User: An aspartate on one helix of my target, a DUF7673 domain-containing protein, sits beside a patch of leucines. How does this antibody Fv meet that surface?

Target: MTKNEESLGKLFGAQLVKSLIDIQATKVLRRLVPAALCHTETGGVVGRLLLGLEDGEAHPFNLNDLRRLDPILQDECLLVIALDGTAMLKVRQRIERDDNGRVVWALLNSMWAPKQPNA

Starting Fv: VH: EVQLVQSGAEVKKPGASVKVSCKASGYTFTDYFMHWVRQAPGQGLEWIGYILPKKGDTTYRRKFQGRVTMTADTSTSTVYMELSSLRSEDTAVYYCARPGSEDDYASLAYWGQGTLVTVSS VL: DVQVTQSPSSLSASVGDRVTITCRSSQSDRFLQLLRSISWYLHKPGKAPQLLIYENTFRASGVPDRFSGSGSGTDFTLTISSLQPEDFATYYCQQSLLLSVTFGQGTKVEIK

Here is the predicted structure of the unmutated complex.
Amino acid sequence: MTKNEESLGKLFGAQLVKSLIDIQATKVLRRLVPAALCHTETGGVVGRLLLGLEDGEAHPFNLNDLRRLDPILQDECLLVIALDGTAMLKVRQRIERDDNGRVVWALLNSMWAPKQPNA
Amino acid sequence: EVQLVQSGAEVKKPGASVKVSCKASGYTFTDYFMHWVRQAPGQGLEWIGYILPKKGDTTYRRKFQGRVTMTADTSTSTVYMELSSLRSEDTAVYYCARPGSEDDYASLAYWGQGTLVTVSS
Amino acid sequence: DVQVTQSPSSLSASVGDRVTITCRSSQSDRFLQLLRSISWYLHKPGKAPQLLIYENTFRASGVPDRFSGSGSGTDFTLTISSLQPEDFATYYCQQSLLLSVTFGQGTKVEIK
Repeated sequence: MTKNEESLGKLFGAQLVKSLIDIQATKVLRRLVPAALCHTETGGVVGRLLLGLEDGEAHPFNLNDLRRLDPILQDECLLVIALDGTAMLKVRQRIERDDNGRVVWALLNSMWAPKQPNA
Repeated sequence: EVQLVQSGAEVKKPGASVKVSCKASGYTFTDYFMHWVRQAPGQGLEWIGYILPKKGDTTYRRKFQGRVTMTADTSTSTVYMELSSLRSEDTAVYYCARPGSEDDYASLAYWGQGTLVTVSS
Repeated sequence: DVQVTQSPSSLSASVGDRVTITCRSSQSDRFLQLLRSISWYLHKPGKAPQLLIYENTFRASGVPDRFSGSGSGTDFTLTISSLQPEDFATYYCQQSLLLSVTFGQGTKVEIK
């Protein structure tokens, strides 16, 4: 088992850690939201990821887009994916419980949700 | 007004056990981790472990595994730490401490007054 | 166990000096670096420790503006911008990472 696999295994291995998983998911999300709120190519990748974690059918995410992120931001995105899978709260719930979170969620949808189909 | 009030000083012989209490008030007892930290004379701070009172879940530093037991009594809002097989190097001031928020499990904003445990023959 | 090492072990400074204390984690894993949280404490004999900085950079309630935390990855710094007479004490960094909590060995700050 590689060092990285052991570290991730420690993150998810114990019953006690459910509270810690939720705490860490919130902290990672608080770092990702500002990136997603930038009108940039990078912001678009992060924003579409967050929308996809909430509703993958409505917001399909192209996994190849992760290759466009710098290494630190890419690792942050990988972490939120891993944490979200076992977290008690969904991405929208976490964002909306923070100050101005309803506005933040609405803005993310306005910026990055798929537009209505056109010809 | 978060308050953590600990039991009084203890003098023990090697091989005995000691049980220190920490009574919490001013907040929802079950929502926050409670930590124990000690400081031996002339030494730095040493983390022992924590308990989450809601379920009684504990994590101990490996050095103390097998000798320490932490419990919580939600009816009295009290956490206990029992350390067994005492040695002279266990002489220290023992603190209970609580994080500043539910979302931060280990940044210890509130501390008890400390309990001196002396282990001597 | 992951260790955190403080530097220096002790220092002497005058009132008004800028003081810098560093905390270095032995754990450099690319993902664990993102999950690590550093706190800083002030401890005087006969008193309980006092939280100064949490989550690497945030000042705890009631802590004066002269205290600031910085750093990322494995290297973290507590800065006291203008040392006051009440600031002589021992300072500890603390890493929290997954299930583990670790204190540094301490830095004694003496006023010259």

Reply: The structures and binding effects here are all computed, with none measured. Numbering runs sequentially along each chain, without an antibody scheme.

That aspartate, target Asp75, pairs with light Arg30, while light Phe31 and Leu34 cover it and nearby leucines. Heavy Phe33, heavy Tyr105 and light Leu99 gather around target Leu20, and heavy Asp103 pairs with target Arg97.

User: Would light F31M, in CDR-L1, be worth keeping?

Reply: No, predicted binding declines sharply. The phenylalanine lies against target Asp75, Leu78 and Leu79, and a flexible methionine may be a poor substitute for its flat ring. The variant cannot be placed reliably, so its contacts are unknown.

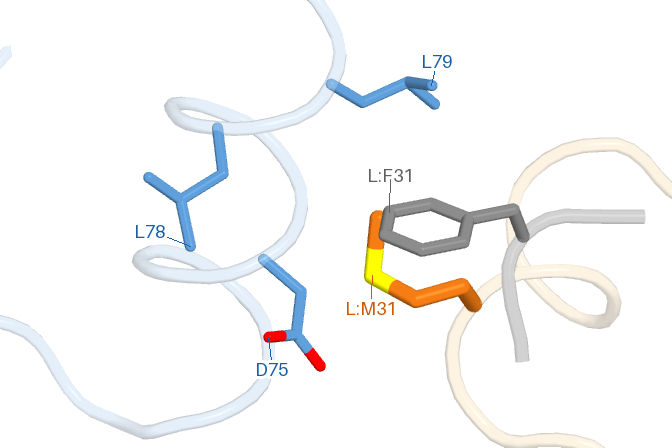
Light F31M beside target Asp75, Leu78 and Leu79, with the old side chain gray, the new one orange and target residues blue. These views use one predicted model apiece and draw its polar contacts as dashes; the text follows the consensus of the predictions, so the two can differ.

User: What is the expected effect of heavy D57E with heavy T58A, in CDR-H2?

Reply: They are expected to enhance binding, and both enter the parent sequence. Heavy Asp57 rests against target Leu16, whereas glutamate touches target Gln15 and hydrogen-bonds to the backbone of both residues. Its extra carbon plausibly supplies the reach. Heavy position 58 only grazes Leu16 either way, but neither replacement is tested alone, so the credit stays shared.

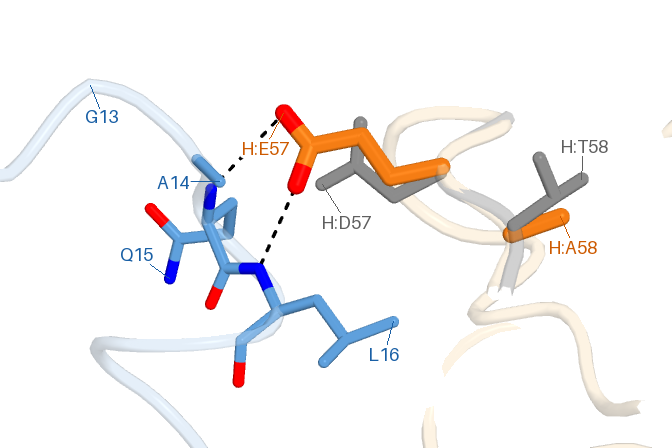
Heavy D57E and T58A beside target Gly13, Ala14, Gln15 and Leu16.

User: Rank light L34M, in CDR-L1, against the parent sequence.

Reply: The parent sequence is predicted to bind more strongly. Both residues hydrogen-bond through their backbone to target Arg31 and touch target Asp75, Glu76 and Leu79. However, light Phe31 loses target Leu78 and Leu79, even as light Leu99 gains target Leu16. The unbranched methionine may unsettle the nearby ring.

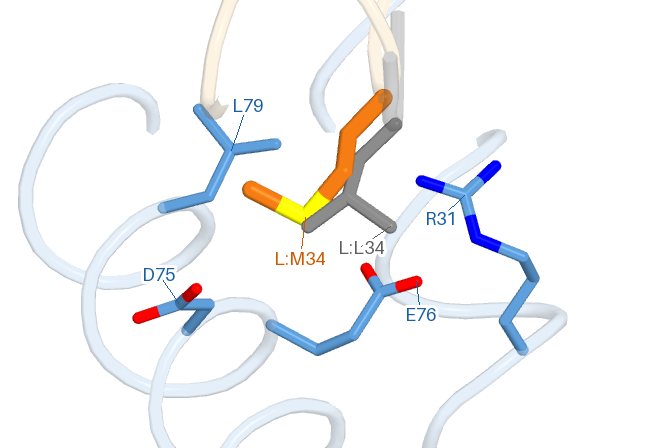
Light L34M with target Arg31, Asp75, Glu76 and Leu79.

User: Does heavy L52G with light D29N retain, exceed or fall short of the parent sequence's binding?

Reply: It falls short in the prediction. Heavy Leu52, in CDR-H2, leans on target Gln15 and Leu16, contacts that glycine gives up. Light position 29, in CDR-L1, has no lasting target contact before or after. Lost packing is the likelier cause, though the effects are not separated.

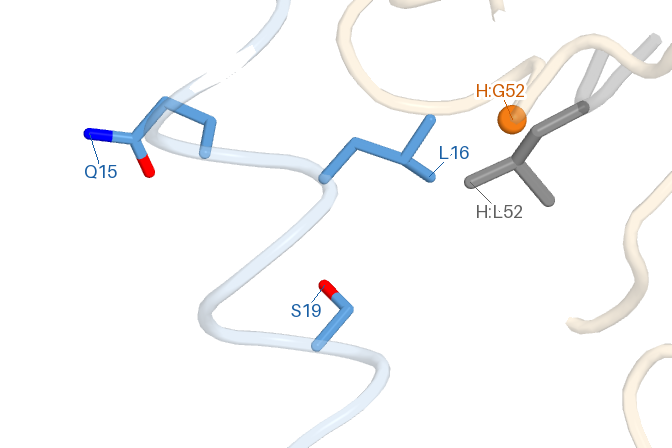
Heavy L52G near target Gln15, Leu16 and Ser19.

User: Is light R30N, in CDR-L1, a gain or a loss?

Reply: A large predicted loss. The arginine forms a salt bridge with target Asp75, which short, neutral asparagine cannot reproduce. That explanation is an inference, because the variant's modelled placement is too uncertain to interpret.

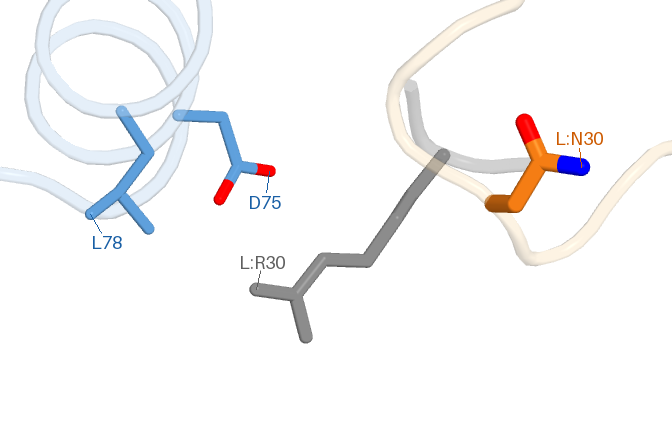
Light R30N, laid onto the parent sequence's pose, near target Asp75 and Leu78.

User: Could heavy K55Y, in CDR-H2, boost binding?

Reply: Yes, it is predicted to, and it joins the parent sequence. Lysine and tyrosine both contact target Gln15. The ring may offer the glutamine a broader, firmer surface, but the contacts alone do not explain the gain.

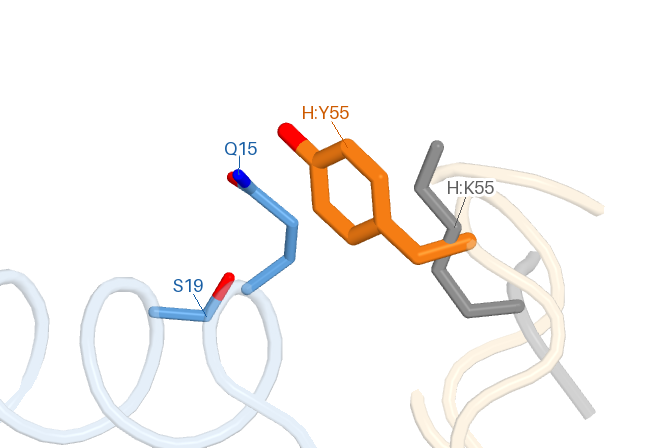
Heavy K55Y beside target Gln15 and Ser19.

User: If light F31N were adopted, would it be worth keeping?

Reply: No, computed binding declines. Phenylalanine touches target Asp75 and Leu78 in the current parent sequence, while the smaller, polar asparagine settles against nothing, probably leaving that patch uncovered. Light Leu35 also loses its backbone hydrogen bond to target Gln24, although heavy Asp103 gains contact with target Thr26.

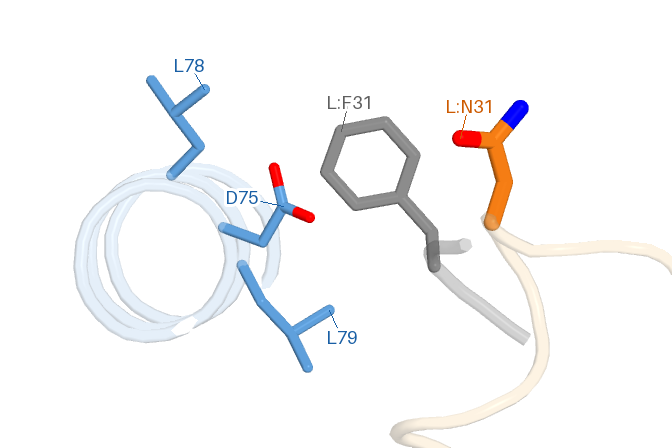
Light F31N with target Asp75, Leu78 and Leu79.

User: Briefly, what should heavy Y105W, in CDR-H3, do to binding?

Reply: It is expected to have little effect, so tyrosine stays. Either ring lies against target Leu20 and Ile23, suggesting room for a larger aromatic but no reward for it. The hydrogen bond from light Leu35 to target Gln24 disappears here too, so its loss need not mean weaker predicted binding.

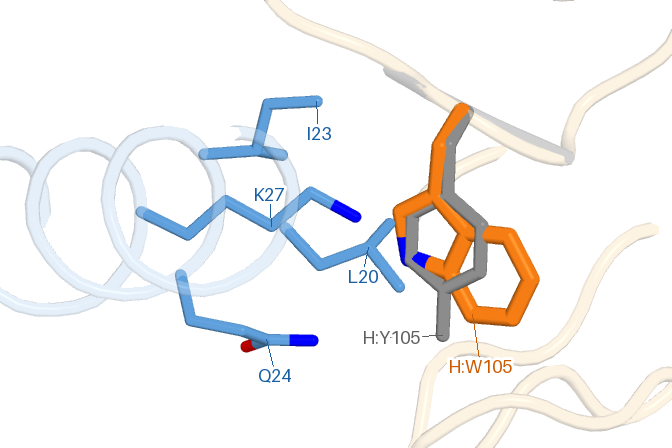
Heavy Y105W beside target Leu20, Ile23, Gln24 and Lys27.

User: Which binds more strongly, the parent sequence or a variant with light R30K and light L99V?

Reply: The parent sequence, as modelled. Lysine keeps the salt bridge to target Asp75 and also presses against it. Valine, in CDR-L3, still meets target Phe12 and Leu20, while light Leu35 loses its bond to target Gln24. Shorter side chains may fit the same partners less well, but neither replacement can be singled out.

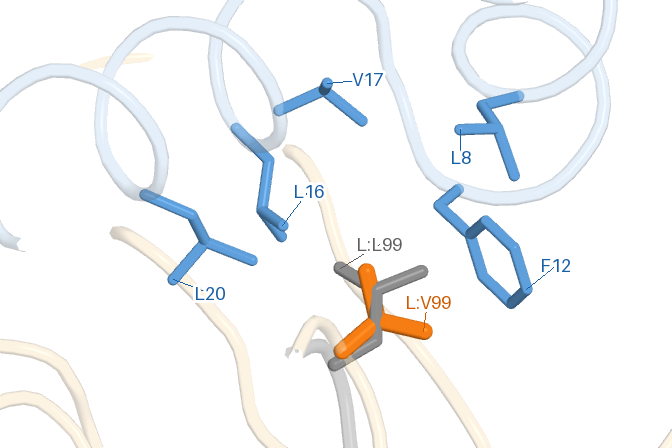
Light L99V among target Leu8, Phe12, Leu16, Val17 and Leu20.

User: Does heavy D103P, in CDR-H3, match, exceed or fall short of the parent sequence?

Reply: Its predicted binding falls far short. In the parent sequence, the aspartate forms a salt bridge with the target's Arg30, despite the like charge of target Asp98 nearby. Proline holds no stable contact, the binder shifts, and heavy Glu57 loses its packing against target Leu16. Both the missing charge and a constrained loop backbone could contribute.

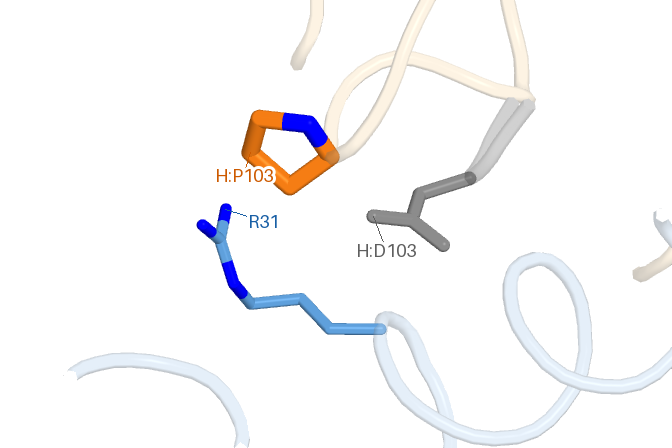
Heavy D103P near target Arg31, with the old binder laid onto the new pose.

User: Would you call light F31S a gain or a loss?

Reply: A predicted loss. Serine gives up the ring's contacts with target Asp75 and Leu78, and light Leu35 again loses its bond to target Gln24. As with asparagine, a small polar group seems unable to cover this surface.

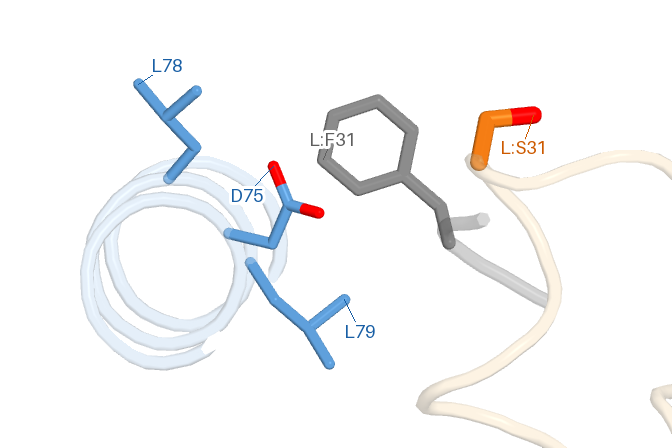
Light F31S beside target Asp75, Leu78 and Leu79.

User: Could light R30Y together with light F31L strengthen binding?

Reply: No, they are expected to reduce it greatly. Tyrosine touches and hydrogen-bonds to target Asp75 but supplies no positive charge, and leucine loses the phenylalanine's hold on target Asp75 and Leu78. Light Glu55 gains a salt bridge to target Lys27, while light Leu35 loses its bond to target Gln24. Either replacement, or both, could be responsible.

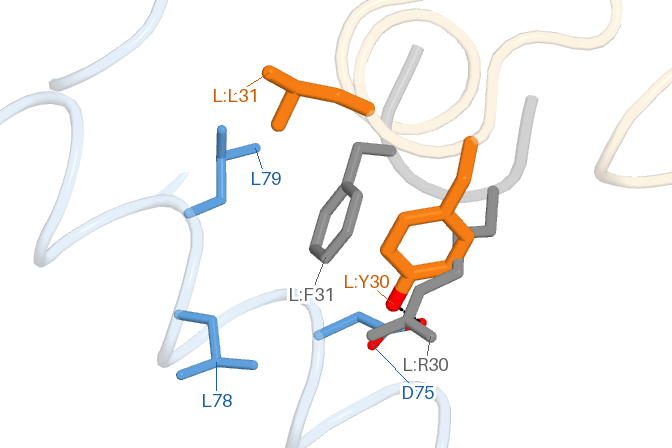
Light R30Y and F31L with target Asp75, Leu78 and Leu79.

User: Would heavy E57L with light F31L be worth adopting?

Reply: No, predicted binding drops steeply. Heavy Glu57 hydrogen-bonds to the backbone of target Ala14, Gln15 and Leu16. Leucine there touches target Phe12 and Leu16, but its side chain cannot make those bonds. Light Leu31 keeps target Asp75 and loses Leu78. Heavy Tyr50 also parts from target Leu16, and light Leu35 loses its bond to target Gln24. The cost may come from both sites.

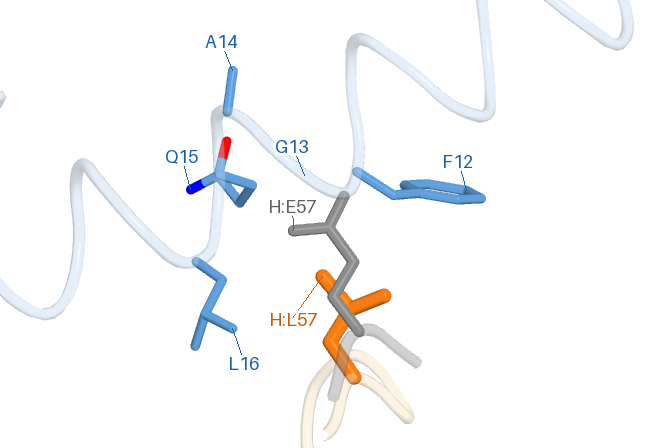
Heavy E57L beside the target stretch from Phe12 to Leu16.

User: What effect is expected from light R36S, in CDR-L1?

Reply: It is expected to enhance binding, and it is carried into the parent sequence. Neither residue keeps up any contact with the target, so the benefit is presumably indirect. Elsewhere, light Glu55 gains a salt bridge with target Lys27, light Leu98 reaches target Leu20, and heavy Leu52 meets target Leu16. Removing a bulky, charged side chain may let the surfaces settle together.

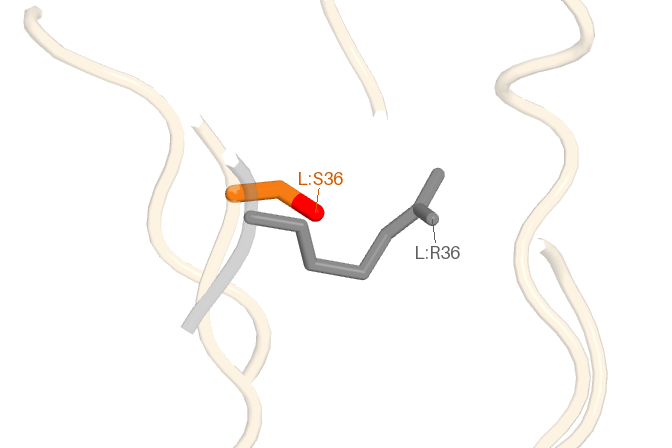
Light R36S, with no target residue close enough to be drawn.

User: How does heavy T59M, in CDR-H2, rank against the parent sequence?

Reply: The parent sequence has the stronger computed binding. Threonine touches target Leu16, whereas the longer methionine meets target Phe12 instead. The contacts that arrived with light R36S also vanish, which suggests that the added length disturbs the wider fit.

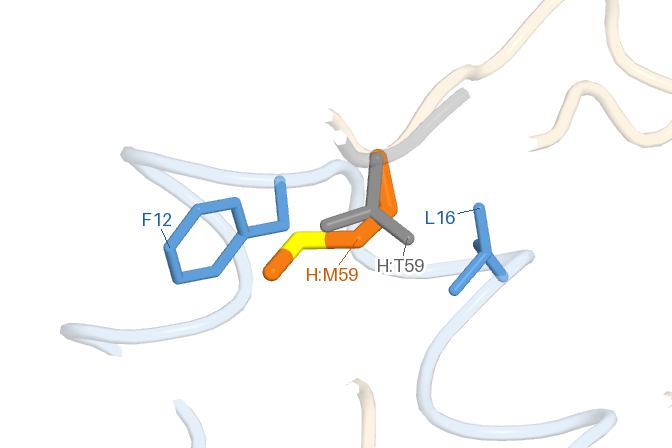
Heavy T59M with target Phe12 and Leu16.

User: Does heavy Y105F retain, exceed or fall short of the parent sequence's binding?

Reply: It is predicted to fall short. Phenylalanine keeps target Leu20 but loses Ile23. Heavy Leu52 also loses target Leu16, and light Leu98 loses target Leu20 and Gln24. Since tryptophan is tolerated, the position may favor an aromatic with more reach or a polar group, although no hydrogen bond from the tyrosine to the target appears.

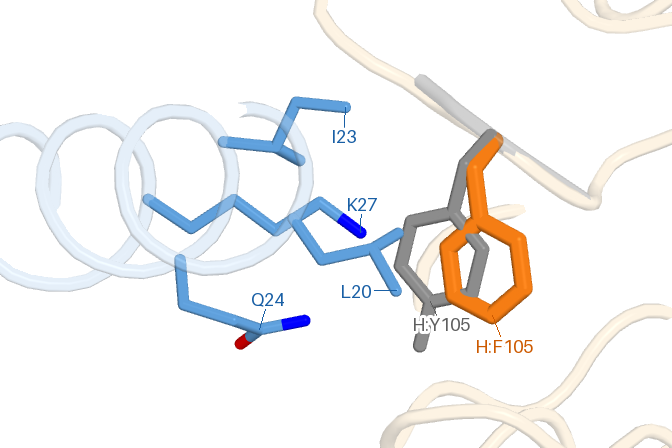
Heavy Y105F beside target Leu20, Ile23, Gln24 and Lys27.

User: Is heavy A58M, in CDR-H2, a gain or a loss?

Reply: Seemingly neither; the prediction is a wash, and alanine stays. Both side chains only brush target Leu16, so the extra bulk probably lies outside the interface.

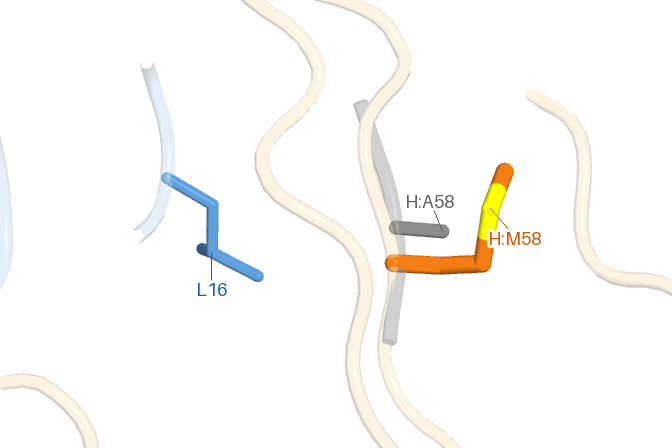
Heavy A58M near target Leu16.

User: Which design comes out best overall?

Reply: The one carrying heavy K55Y, D57E and T58A with light R36S. Its predicted binding is far better than that of the starting Fv, with moderate confidence in the modelled interface.

Final Fv: VH: EVQLVQSGAEVKKPGASVKVSCKASGYTFTDYFMHWVRQAPGQGLEWIGYILPKYGEATYRRKFQGRVTMTADTSTSTVYMELSSLRSEDTAVYYCARPGSEDDYASLAYWGQGTLVTVSS VL: DVQVTQSPSSLSASVGDRVTITCRSSQSDRFLQLLSSISWYLHKPGKAPQLLIYENTFRASGVPDRFSGSGSGTDFTLTISSLQPEDFATYYCQQSLLLSVTFGQGTKVEIK

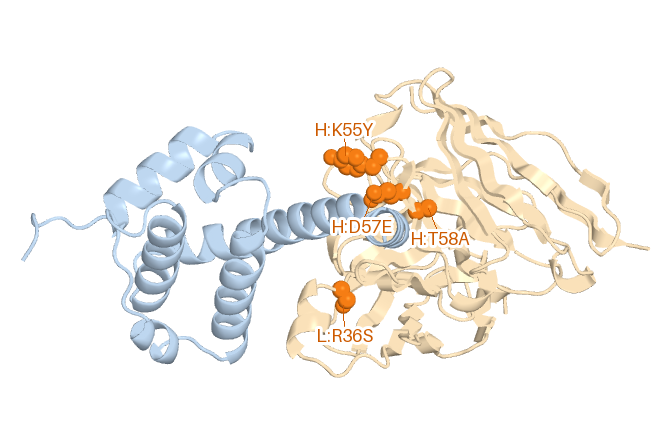
The whole final complex, with the target pale blue, the binder pale orange and side chains that differ from the start as orange spheres.

User: What does this target want from a binder?

Reply: Around target Asp75, Leu78 and Leu79, the predictions favor a positive charge beside hydrophobic cover: arginine at light 30, phenylalanine at light 31 and leucine at light 34. At target Gln15 and Leu16, they favor a glutamate at heavy 57 that reaches the backbone, surrounded by heavy Leu52, Tyr55 and Thr59.

Target Leu20 and Ile23 suit tyrosine or tryptophan at heavy 105, with heavy Phe33 and light Leu98 and Leu99 alongside. Basic target residues pair with acids, Arg30 and Arg97 with heavy Asp103, and Lys27 with light Glu55. Away from close contact, serine is preferred to arginine at light 36, and heavy 58 accepts alanine or methionine.

The predictions argue against removing the charge at light 30 or the ring at light 31, and against proline at heavy 103. Even mild-looking replacements are disfavored when they put methionine at light 34 or heavy 59, or phenylalanine at heavy 105.